Side-chain swaps in a minibinder designed against a MarR family regulator

The target is a MarR family transcriptional regulator from Mycobacteriales.

Target sequence: MEQATEPIPAGERLADIVVAVSRLNRLAGVIGGVDLPHAVMRALGTLDEYGALRISEFARIDRCSQPSATALIARLTEAGLATRTKDPGDSRAVVVTLTPAGRARLAAARENLGNSLAARLSDFDPVALTRLSADLDDLIGALKKHS

Starting binder sequence: QSLAEFFVNNATDEDMDIFVQIALTVYREIKRARGEEDEDEDDNNFDDDGEELFTKVVTKLMPIYMLPFYLQNQL

Predicted starting complex, target first:
């Protein structure tokens, strides 16, 4: 009779982490209220994280249709939060980047979310939060290197 | 303050879904009128020319779609 002393397989652990992050994000949306619509905050975050993206790349990362991605990007560009430029390597292709105003709007939205969550967690260990944030960044970085 | 800022801050996911379908309807009619309609293509994929046309459609329709709601909120 084999004893179950083995660590949880890495794939199962990773799936558990993804599920936990999804639950946290959903709960954060409920607690944080509505500063920015979720799709807008996610779009700003995607452009901030990946830098310049073609709209098809943005759609793939955000997992939305190209028409939805185009409309979302137009929503941002009309407000001065993002800009469309021609790809220097392919004059028929358009690349989207955040403007300084877009980065500022994202930072403000993130600050408001953080303040709302912190109000609910006044006695949670700040060292644990720092460690968790760093470990998630490391995991995301590792996954990007192999994609 | 501006209509574009209002749209960023206030349009719900449902508002955007409806808006996208309206914009796709206009896009299809423009393509049909030009004789460029793709008989078998679903509208979830654009080439670069389609992407540019759809961006123009969205940009022109956006203020029209949101203006009634914007004016109600200013009161």
């Amino acid at each position: 009779m084999e004893q179950a002393t083995e660590p949880i397989p890495a794939g199962e652990r990773l799936a558990d982490i993804v599920v936990a992050v999804s639950r946290l994000n959903r709960l954060a949306g409920v607690i944080g209220g509505v500063d920015l619509p979720h799709a807008v905050m996610r779009a700003l975050g995607t452009l901030d994280e990946y830098g310049a993206l073609r709209i098809s790349e943005f759609a793939r990362i955000d997992r939305c249709s190209q028409p939805s991605a185009t409309a979302l990007i137009a929503r941002l560009t009309e407000a001065g939060l993002a800009t469309r430029t021609k790809d220097p390597g392919d004059s028929r292709a358009v690349v989207v980047t955040l403007t300084p105003a877009g980065r500022a709007r994202l930072a403000a939205a993130r600050e408001n979310l953080g303040n709302s969550l912190a109000a609910r967690l006044s006695d949670f260990d700040p060292v644990a939060l720092t460690r968790l944030s760093a470990d998630l960044d490391d995991l995301i970085g590792a996954l990007k290197k192999h994609s | 303050q501006s209509l574009a800022e209002f749209f960023v801050n206030n349009a719900t996911d449902e508002d955007m879904d409806i808006f996208v379908q309206i914009a796709l309807t206009v896009y299809r009619e423009i393509k049909r009128a030009r004789g460029e309609e793709d008989e078998d293509e679903d509208d979830n994929n654009f080439d670069d020319d389609g992407e540019e046309l759809f961006t123009k459609v969205v940009t022109k329709l956006m203020p029209i779609y949101m203006l009634p709601f914007y004016l109600q909120n200013q009161l």

All structures here are computed, as is every verdict on whether a change helps, harms or spares binding; nothing is measured.

1. The swaps V20Y, N45S and E51L are strongly disfavored by the calculation, and the starting design remains the running best. In that design, binder Val20 in helix 2 rests against target Pro67, while Asn45 in a loop only grazes target Gln66. Binder Glu51 in helix 3 lies against target Ile55 and Thr70 and hydrogen bonds to the latter. The variant cannot be placed reliably on the target. Leucine cannot supply that hydrogen bond, and tyrosine may be too bulky for position 20, but their effects cannot be separated.

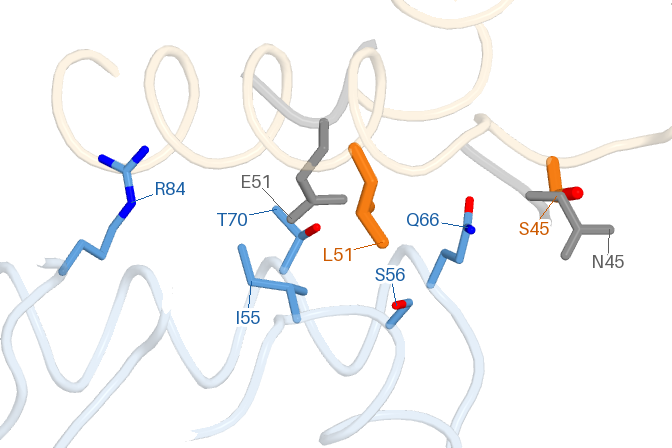
E51L and N45S near target Ile55, Gln66 and Thr70, with old side chains in gray, new ones in orange and target residues in blue. In every panel, a dashed line is a polar contact in that particular model; a bond that most other predictions lack is treated as absent in the text.

2. With V8H, F46L and E51L, the binder is less likely to bind, by the model, and the swaps are dropped. In helix 1, His8 keeps valine's backbone hydrogen bond to target Arg75 but no longer packs against it, reaching target Leu36, Val40 and Ala79 instead. In the loop, Leu46 trades phenylalanine's packing on target Gln66 and Pro67 for a backbone hydrogen bond to Gln66. Leu51 gives up the bond to target Thr70, and binder Asn9 loses its own to target Arg105. The new packing may not repay these polar losses.

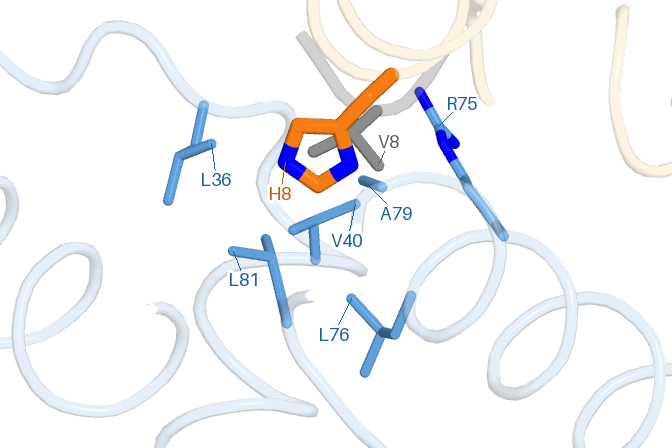
V8H among target Leu36, Val40, Arg75, Ala79 and Leu81.

3. The predicted effect of A4P, F46L and G50E is positive, and all three enter the running best. Binder Pro4 sits against target Glu78 and Ala79, as alanine does, and Leu46 again exchanges packing for a backbone hydrogen bond to target Gln66. Position 50 has no lasting contact with either side chain. Part of the gain could be internal, since proline suits the start of a helix and glutamate supports a helix better than glycine.

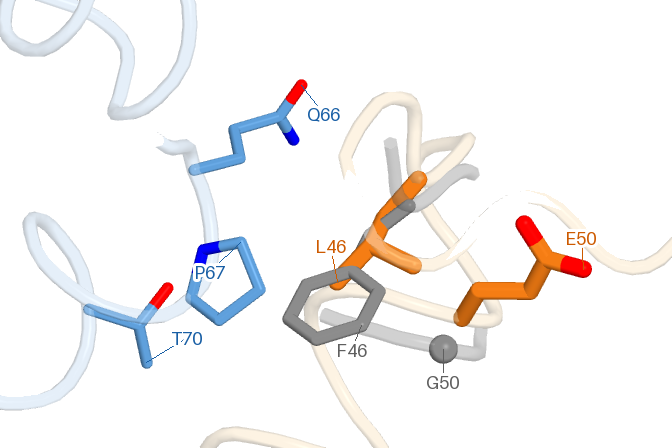
F46L and G50E with target Gln66, Pro67 and Thr70.

4. N45R and E52L are predicted to be tolerated, with no real gain, so the running best stands. Binder Arg45 only brushes target Gln66, like the asparagine it replaces, and position 52 in helix 3 stays out of steady contact. Binder Leu46 picks up packing against target Pro67. The peripheral location of both swaps probably explains why such large changes in charge matter so little.

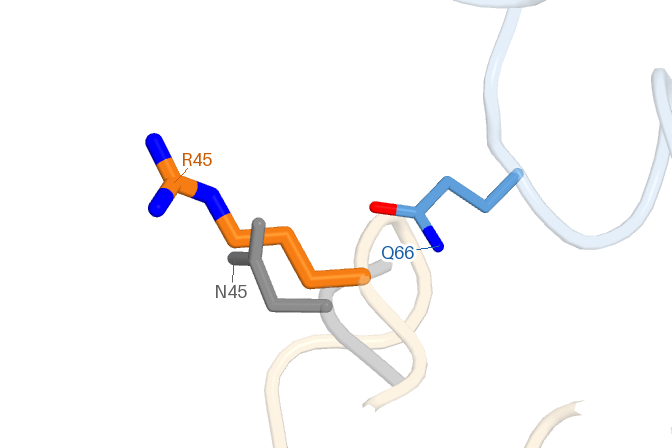
N45R beside target Gln66.

5. V8E and T59I together are predicted to be severely damaging and are discarded. Binder Glu8 forms a salt bridge with target Arg105 but abandons valine's packing and backbone hydrogen bond at target Arg75. Meanwhile, binder Asn9 loses Arg105, Phe7 stops packing on Arg75, and Pro4 leaves target Glu78. Ile59 in helix 3 loses only threonine's faint touch on Glu78. A plausible reading is that the new charge pulls helix 1 out of its seat, at a cost the salt bridge cannot cover.

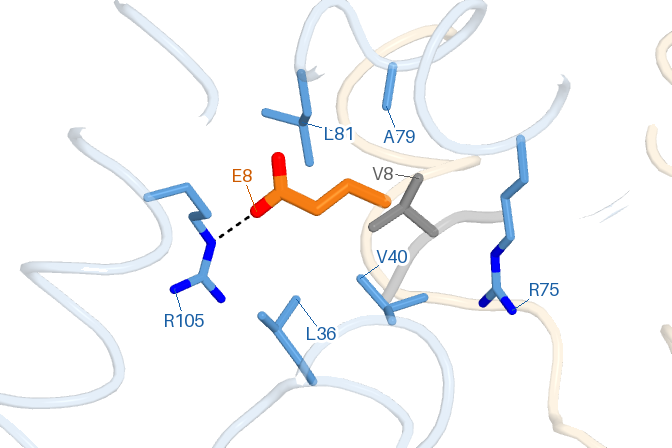
V8E with target Leu36, Arg75, Leu81 and Arg105.

6. The pair N9D and P68L is favored by the calculation and is carried into the running best. Binder Asp9 turns asparagine's hydrogen bond with target Arg105 into a salt bridge, adding a complementary charge without changing side-chain length. Binder position 68 has no steady target contact, though removing a proline may make helix 3 more regular. Elsewhere, binder Val8 gains packing on target Val40, Val58 on target Thr70, and Met62 on target Glu78. Either swap could be responsible for the improvement.

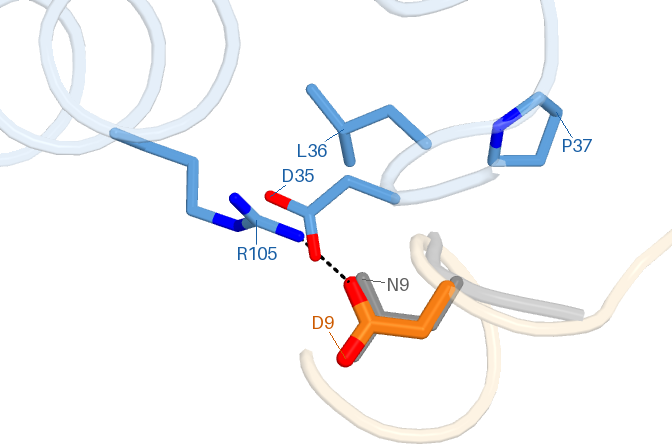
N9D near target Arg105, Leu36 and Pro37.

7. F7Y and L24E make the binder much less likely to bind, by the model, and neither is kept. Binder Tyr7 retains the packing and backbone hydrogen bond at target Arg75, and Glu24 in helix 2 still meets target Pro67, so the contacts do not explain the drop. One possibility is the cost of holding a carboxylate against a nonpolar proline ring, though the added hydroxyl at position 7 cannot be ruled out.

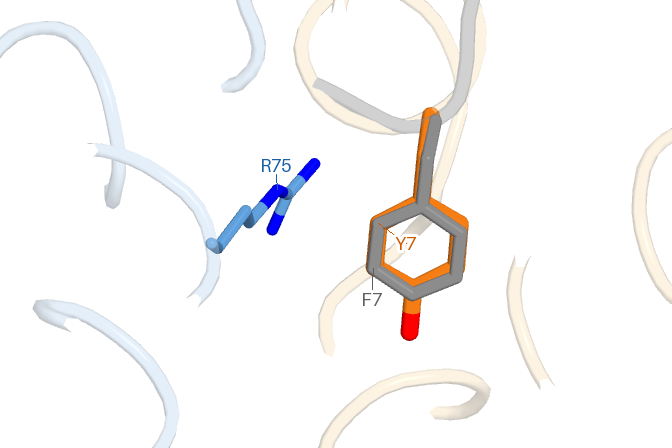
F7Y beside target Arg75.

8. For D9E, F19I and P63D the predicted effect is negative, leaving the running best unchanged. Binder Glu9 preserves the salt bridge to target Arg105. In helix 2, Ile19 fails to keep phenylalanine's contact with target Ala71, and in helix 3, Asp63 puts a negative charge close to target Glu78, where proline packs. Binder Met62 also loses Glu78, and Glu51 trades its hydrogen bond to target Gln66 for a salt bridge with target Arg84. Repulsion and lost packing seem likelier causes than the longer acid at position 9.

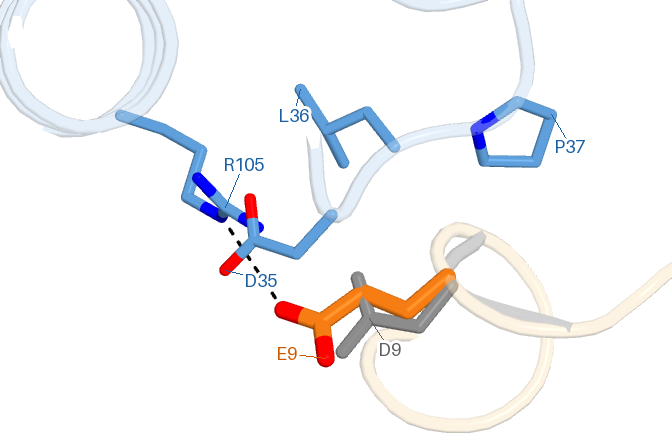
D9E with target Arg105, Leu36 and Pro37.

9. The calculation heavily disfavors A11K with E51D, and both are set aside. Lys11, in the loop after helix 1, keeps the backbone hydrogen bond to target Arg75 and adds packing there, but it also brings a positive charge near that arginine. The shorter Asp51 still bonds to target Thr70 while losing target Ile55 and Gln66. Further along helix 3, binder Val58 loses Thr70, and Met62 and Pro63 lose target Glu78, which suggests a loosening of the whole helix.

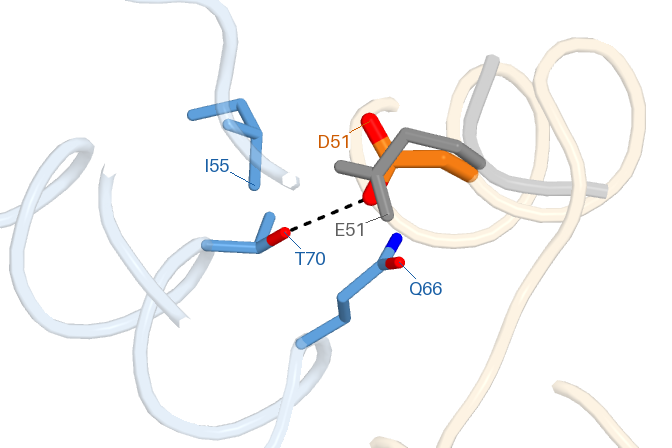
E51D with target Ile55, Gln66 and Thr70.

10. V8M, M16W and T59R are predicted to be damaging and are not adopted. Binder Met8 packs on target Leu36 and Val40 but lets go of target Arg75 and Leu81. Trp16 in helix 2 keeps methionine's contacts with target Ala71 and Arg75, and Arg59 gains a salt bridge to target Glu78. However, the backbone hydrogen bonds from binder Phe7 and Ala11 to Arg75 vanish, along with that from position 8. The larger side chains may displace the backbone around this arginine.

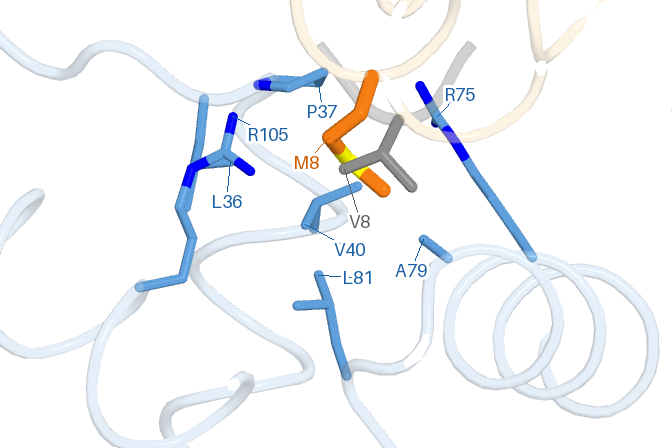
V8M among target Leu36, Val40, Arg75 and Leu81.

11. The predicted effect of D49E and T55W is about neutral, and the running best is retained. Binder position 49 stays clear of the target. Whereas binder Thr55 touches only target Arg84, tryptophan also spreads over target Ile55, Thr70, Ile73 and Ala74. Binder Glu51 and Glu52 gain salt bridges to Arg84, but Glu51 loses its hydrogen bond to Thr70, and Met62 and Pro63 lose target Glu78. There is evidently room for a large ring, though its gains appear to be offset along helix 3.

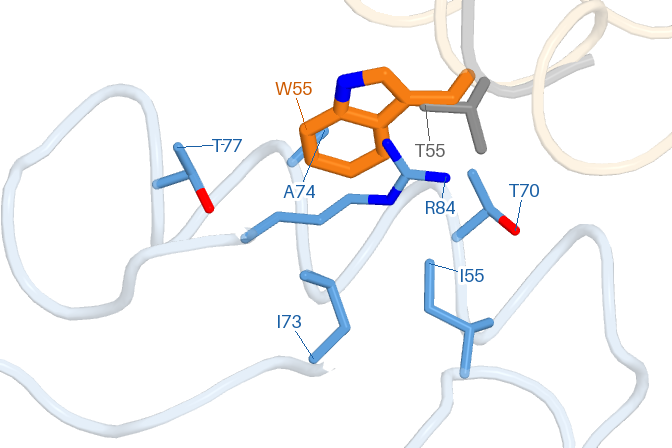
T55W with target Ile55, Thr70, Ile73, Ala74 and Arg84.

12. A large negative effect is predicted for L46H and M62A, which are rejected. Binder Met62 stretches across target Ala71, Ala74, Arg75 and Glu78, whereas alanine reaches only Glu78, presumably leaving a gap over the small target alanines. His46 makes no steady contact, so the backbone hydrogen bond to target Gln66 goes. Binder Glu51 also loses its hold on target Ile55, Gln66 and Thr70. Both swaps remove contacts, and either could drive the decline.

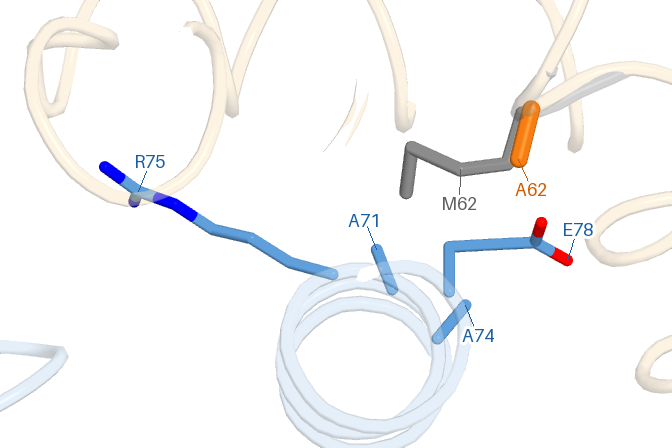
M62A facing target Ala71, Ala74, Arg75 and Glu78.

13. F7M, V20I and E51D are disfavored by the calculation, so the running best stays. Binder Met7 keeps the backbone hydrogen bond to target Arg75 but lacks the ring's packing against it. Ile20 shifts from target Pro67 to target Ser68 and Ala71. As in step 9, Asp51 holds target Thr70 but falls short of Ile55 and Gln66. The repetition suggests that position 51 needs glutamate's reach, although aspartate is accompanied by other swaps both times.

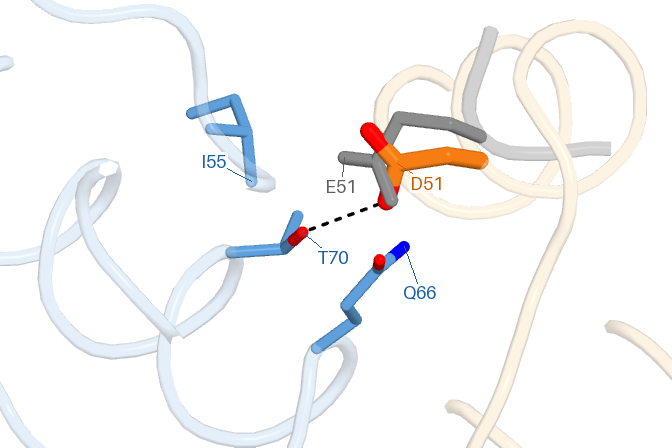
E51D beside target Ile55, Gln66 and Thr70.

14. With D9E and L24W, the binder is about as likely to bind as before, by the model, and the swaps are not taken up. Binder Glu9 again pairs with target Arg105, suggesting that it is not the main problem in step 8. Trp24 packs on target Pro67 as leucine does, so this site seems to accept a larger nonpolar group. Binder Leu46 loses its backbone hydrogen bond to target Gln66 with no evident net penalty.

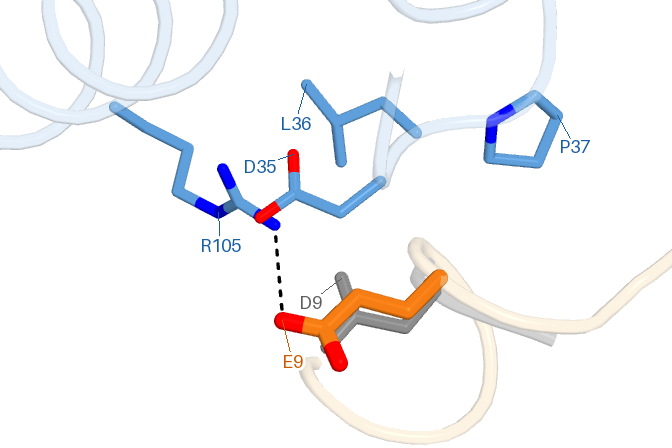
D9E near target Leu36, Pro37 and Arg105.

15. The calculation is essentially indifferent to E5Y, N44Q and E51Q, and the running best holds. In helix 1, Tyr5 packs on target Ala79 and Leu81, where glutamate only skims Ala79. In the loop, Gln44 keeps asparagine's packing on target Ser65 and adds hydrogen bonds to Ser65 and the backbone of target Gln66. Binder Gln51 reproduces glutamate's contacts with target Ile55, Gln66 and Thr70, implying that length and hydrogen bonding matter more there than charge.

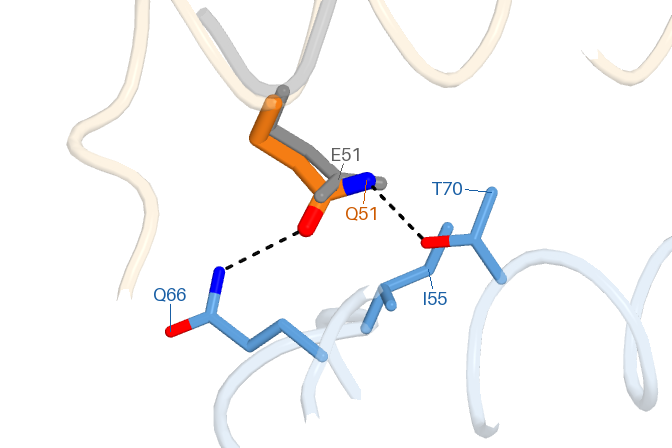
E51Q with target Ile55, Gln66 and Thr70.

16. V20I, N44Q and P63Y are predicted to be highly damaging and go no further. No dependable bound arrangement emerges, so only the original contacts are known: binder Val20 with target Pro67, Asn44 with target Ser65, and Pro63 with target Glu78. Since N44Q is tolerated in step 15, suspicion falls more on V20I, also present in the disfavored step 13, and on the bulky ring at position 63.

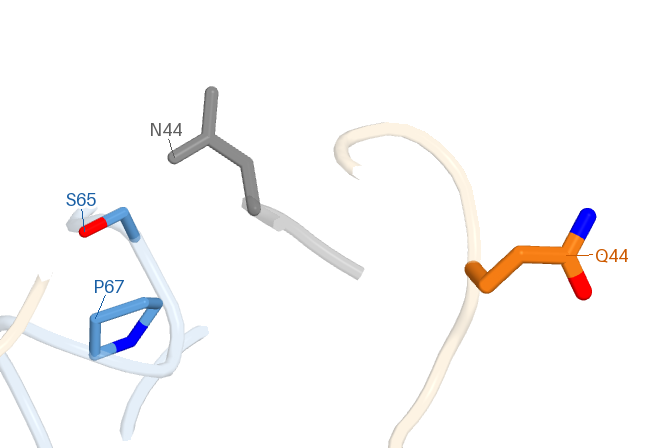
N44Q near target Ser65 and Pro67, with the variant laid onto the earlier design's pose.

17. Given F7N, L46A and P63D, the binder is far less likely to bind, by the model, and the running best is unaffected. The model settles on no trustworthy complex. Binder Asn7 lacks the aromatic face that lies against target Arg75, Ala46 shrinks the loop residue beside target Gln66, and Asp63 would again bring like charge toward target Glu78. Any of these could contribute.

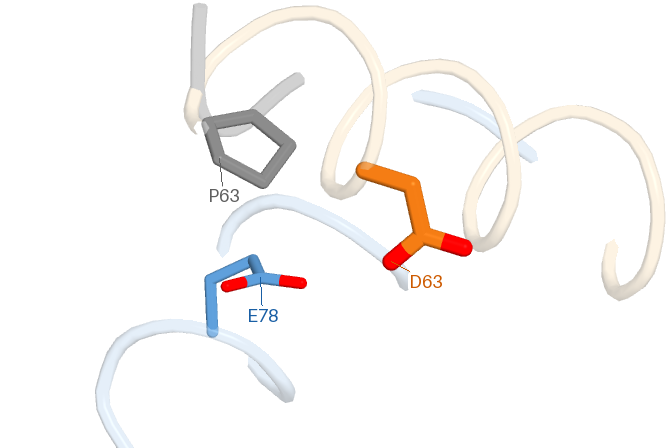
P63D beside target Glu78, with the variant superimposed on the earlier design's pose.

18. The predicted effect of N44Y and V58R is sharply negative, and both are abandoned. The variant's position on the target is too uncertain to assign contacts. In the running best, binder Asn44 lies against target Ser65, and Val58 packs on target Thr70 from the middle of helix 3. A long, charged arginine may fit poorly in that snug site, but tyrosine could equally disturb the loop.

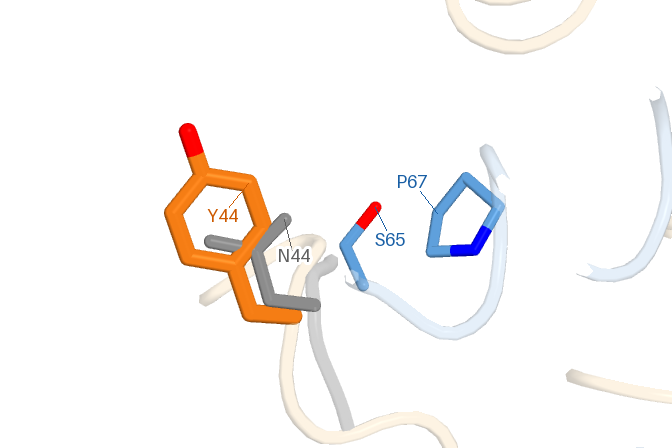
N44Y near target Ser65 and Pro67, with the variant placed on the earlier design's pose.

19. D17E, L46W and Q72L are predicted to be tolerated without advantage and are not carried forward. Binder Glu17 in helix 2 just reaches target Ser68, and position 72 stays away from the target. Trp46 replaces leucine's backbone hydrogen bond to target Gln66 with packing on target Pro67, which binder Asp43 now also touches. This loop position seems able to use a large hydrophobic side chain in more than one way.

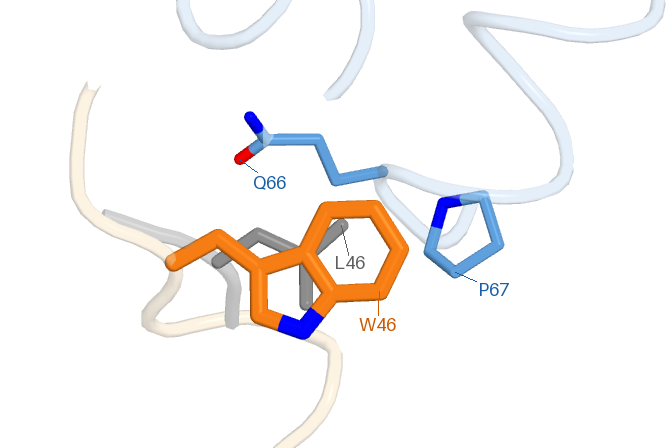
L46W with target Gln66 and Pro67.

The best design overall is the one from step 6, carrying A4P, F46L and G50E together with N9D and P68L. It is predicted to be far more likely to bind than the starting design, and its modelled interface is confident.

Final binder sequence: QSLPEFFVDNATDEDMDIFVQIALTVYREIKRARGEEDEDEDDNNLDDDEEELFTKVVTKLMPIYMLLFYLQNQL

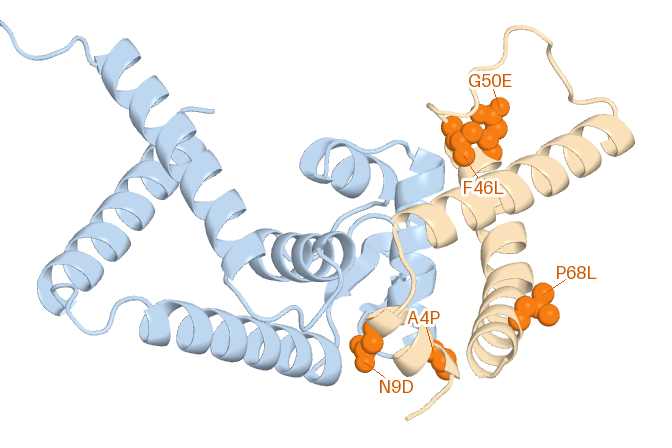
The final complex, with the target in pale blue, the binder in pale orange and the side chains that differ from the start as orange spheres.

The predictions favor a binder that covers the target helix running through Pro67 to Ala79, although grouped swaps make each positional preference an inference. Target Arg75 is central, receiving backbone hydrogen bonds from binder positions 7, 8 and 11 and packing from Phe7, Val8, Met16 and Met62. The favored arrangement has phenylalanine at 7, a compact valine at 8, and an acid of either length at 9 to pair with target Arg105. Binder Phe19 and Met62 cover target Ala71, while Val20, Leu24 and Phe54 supply nonpolar packing at target Pro67, and Val58 does so at Thr70. Position 51 suits glutamate or glutamine, long enough to reach target Ile55, Gln66 and Thr70, and position 46 suits leucine or tryptophan.

The predictions argue against enlarging binder positions 8 or 20, shortening 51 or 62, placing charge at 8, 24 or 58, and putting an acid at 63 beside target Glu78. Larger rings at 5, 24 and 55 are tolerated without predicted benefit, and extra contacts do not appear to help when they cost the binder its hold on target Arg75.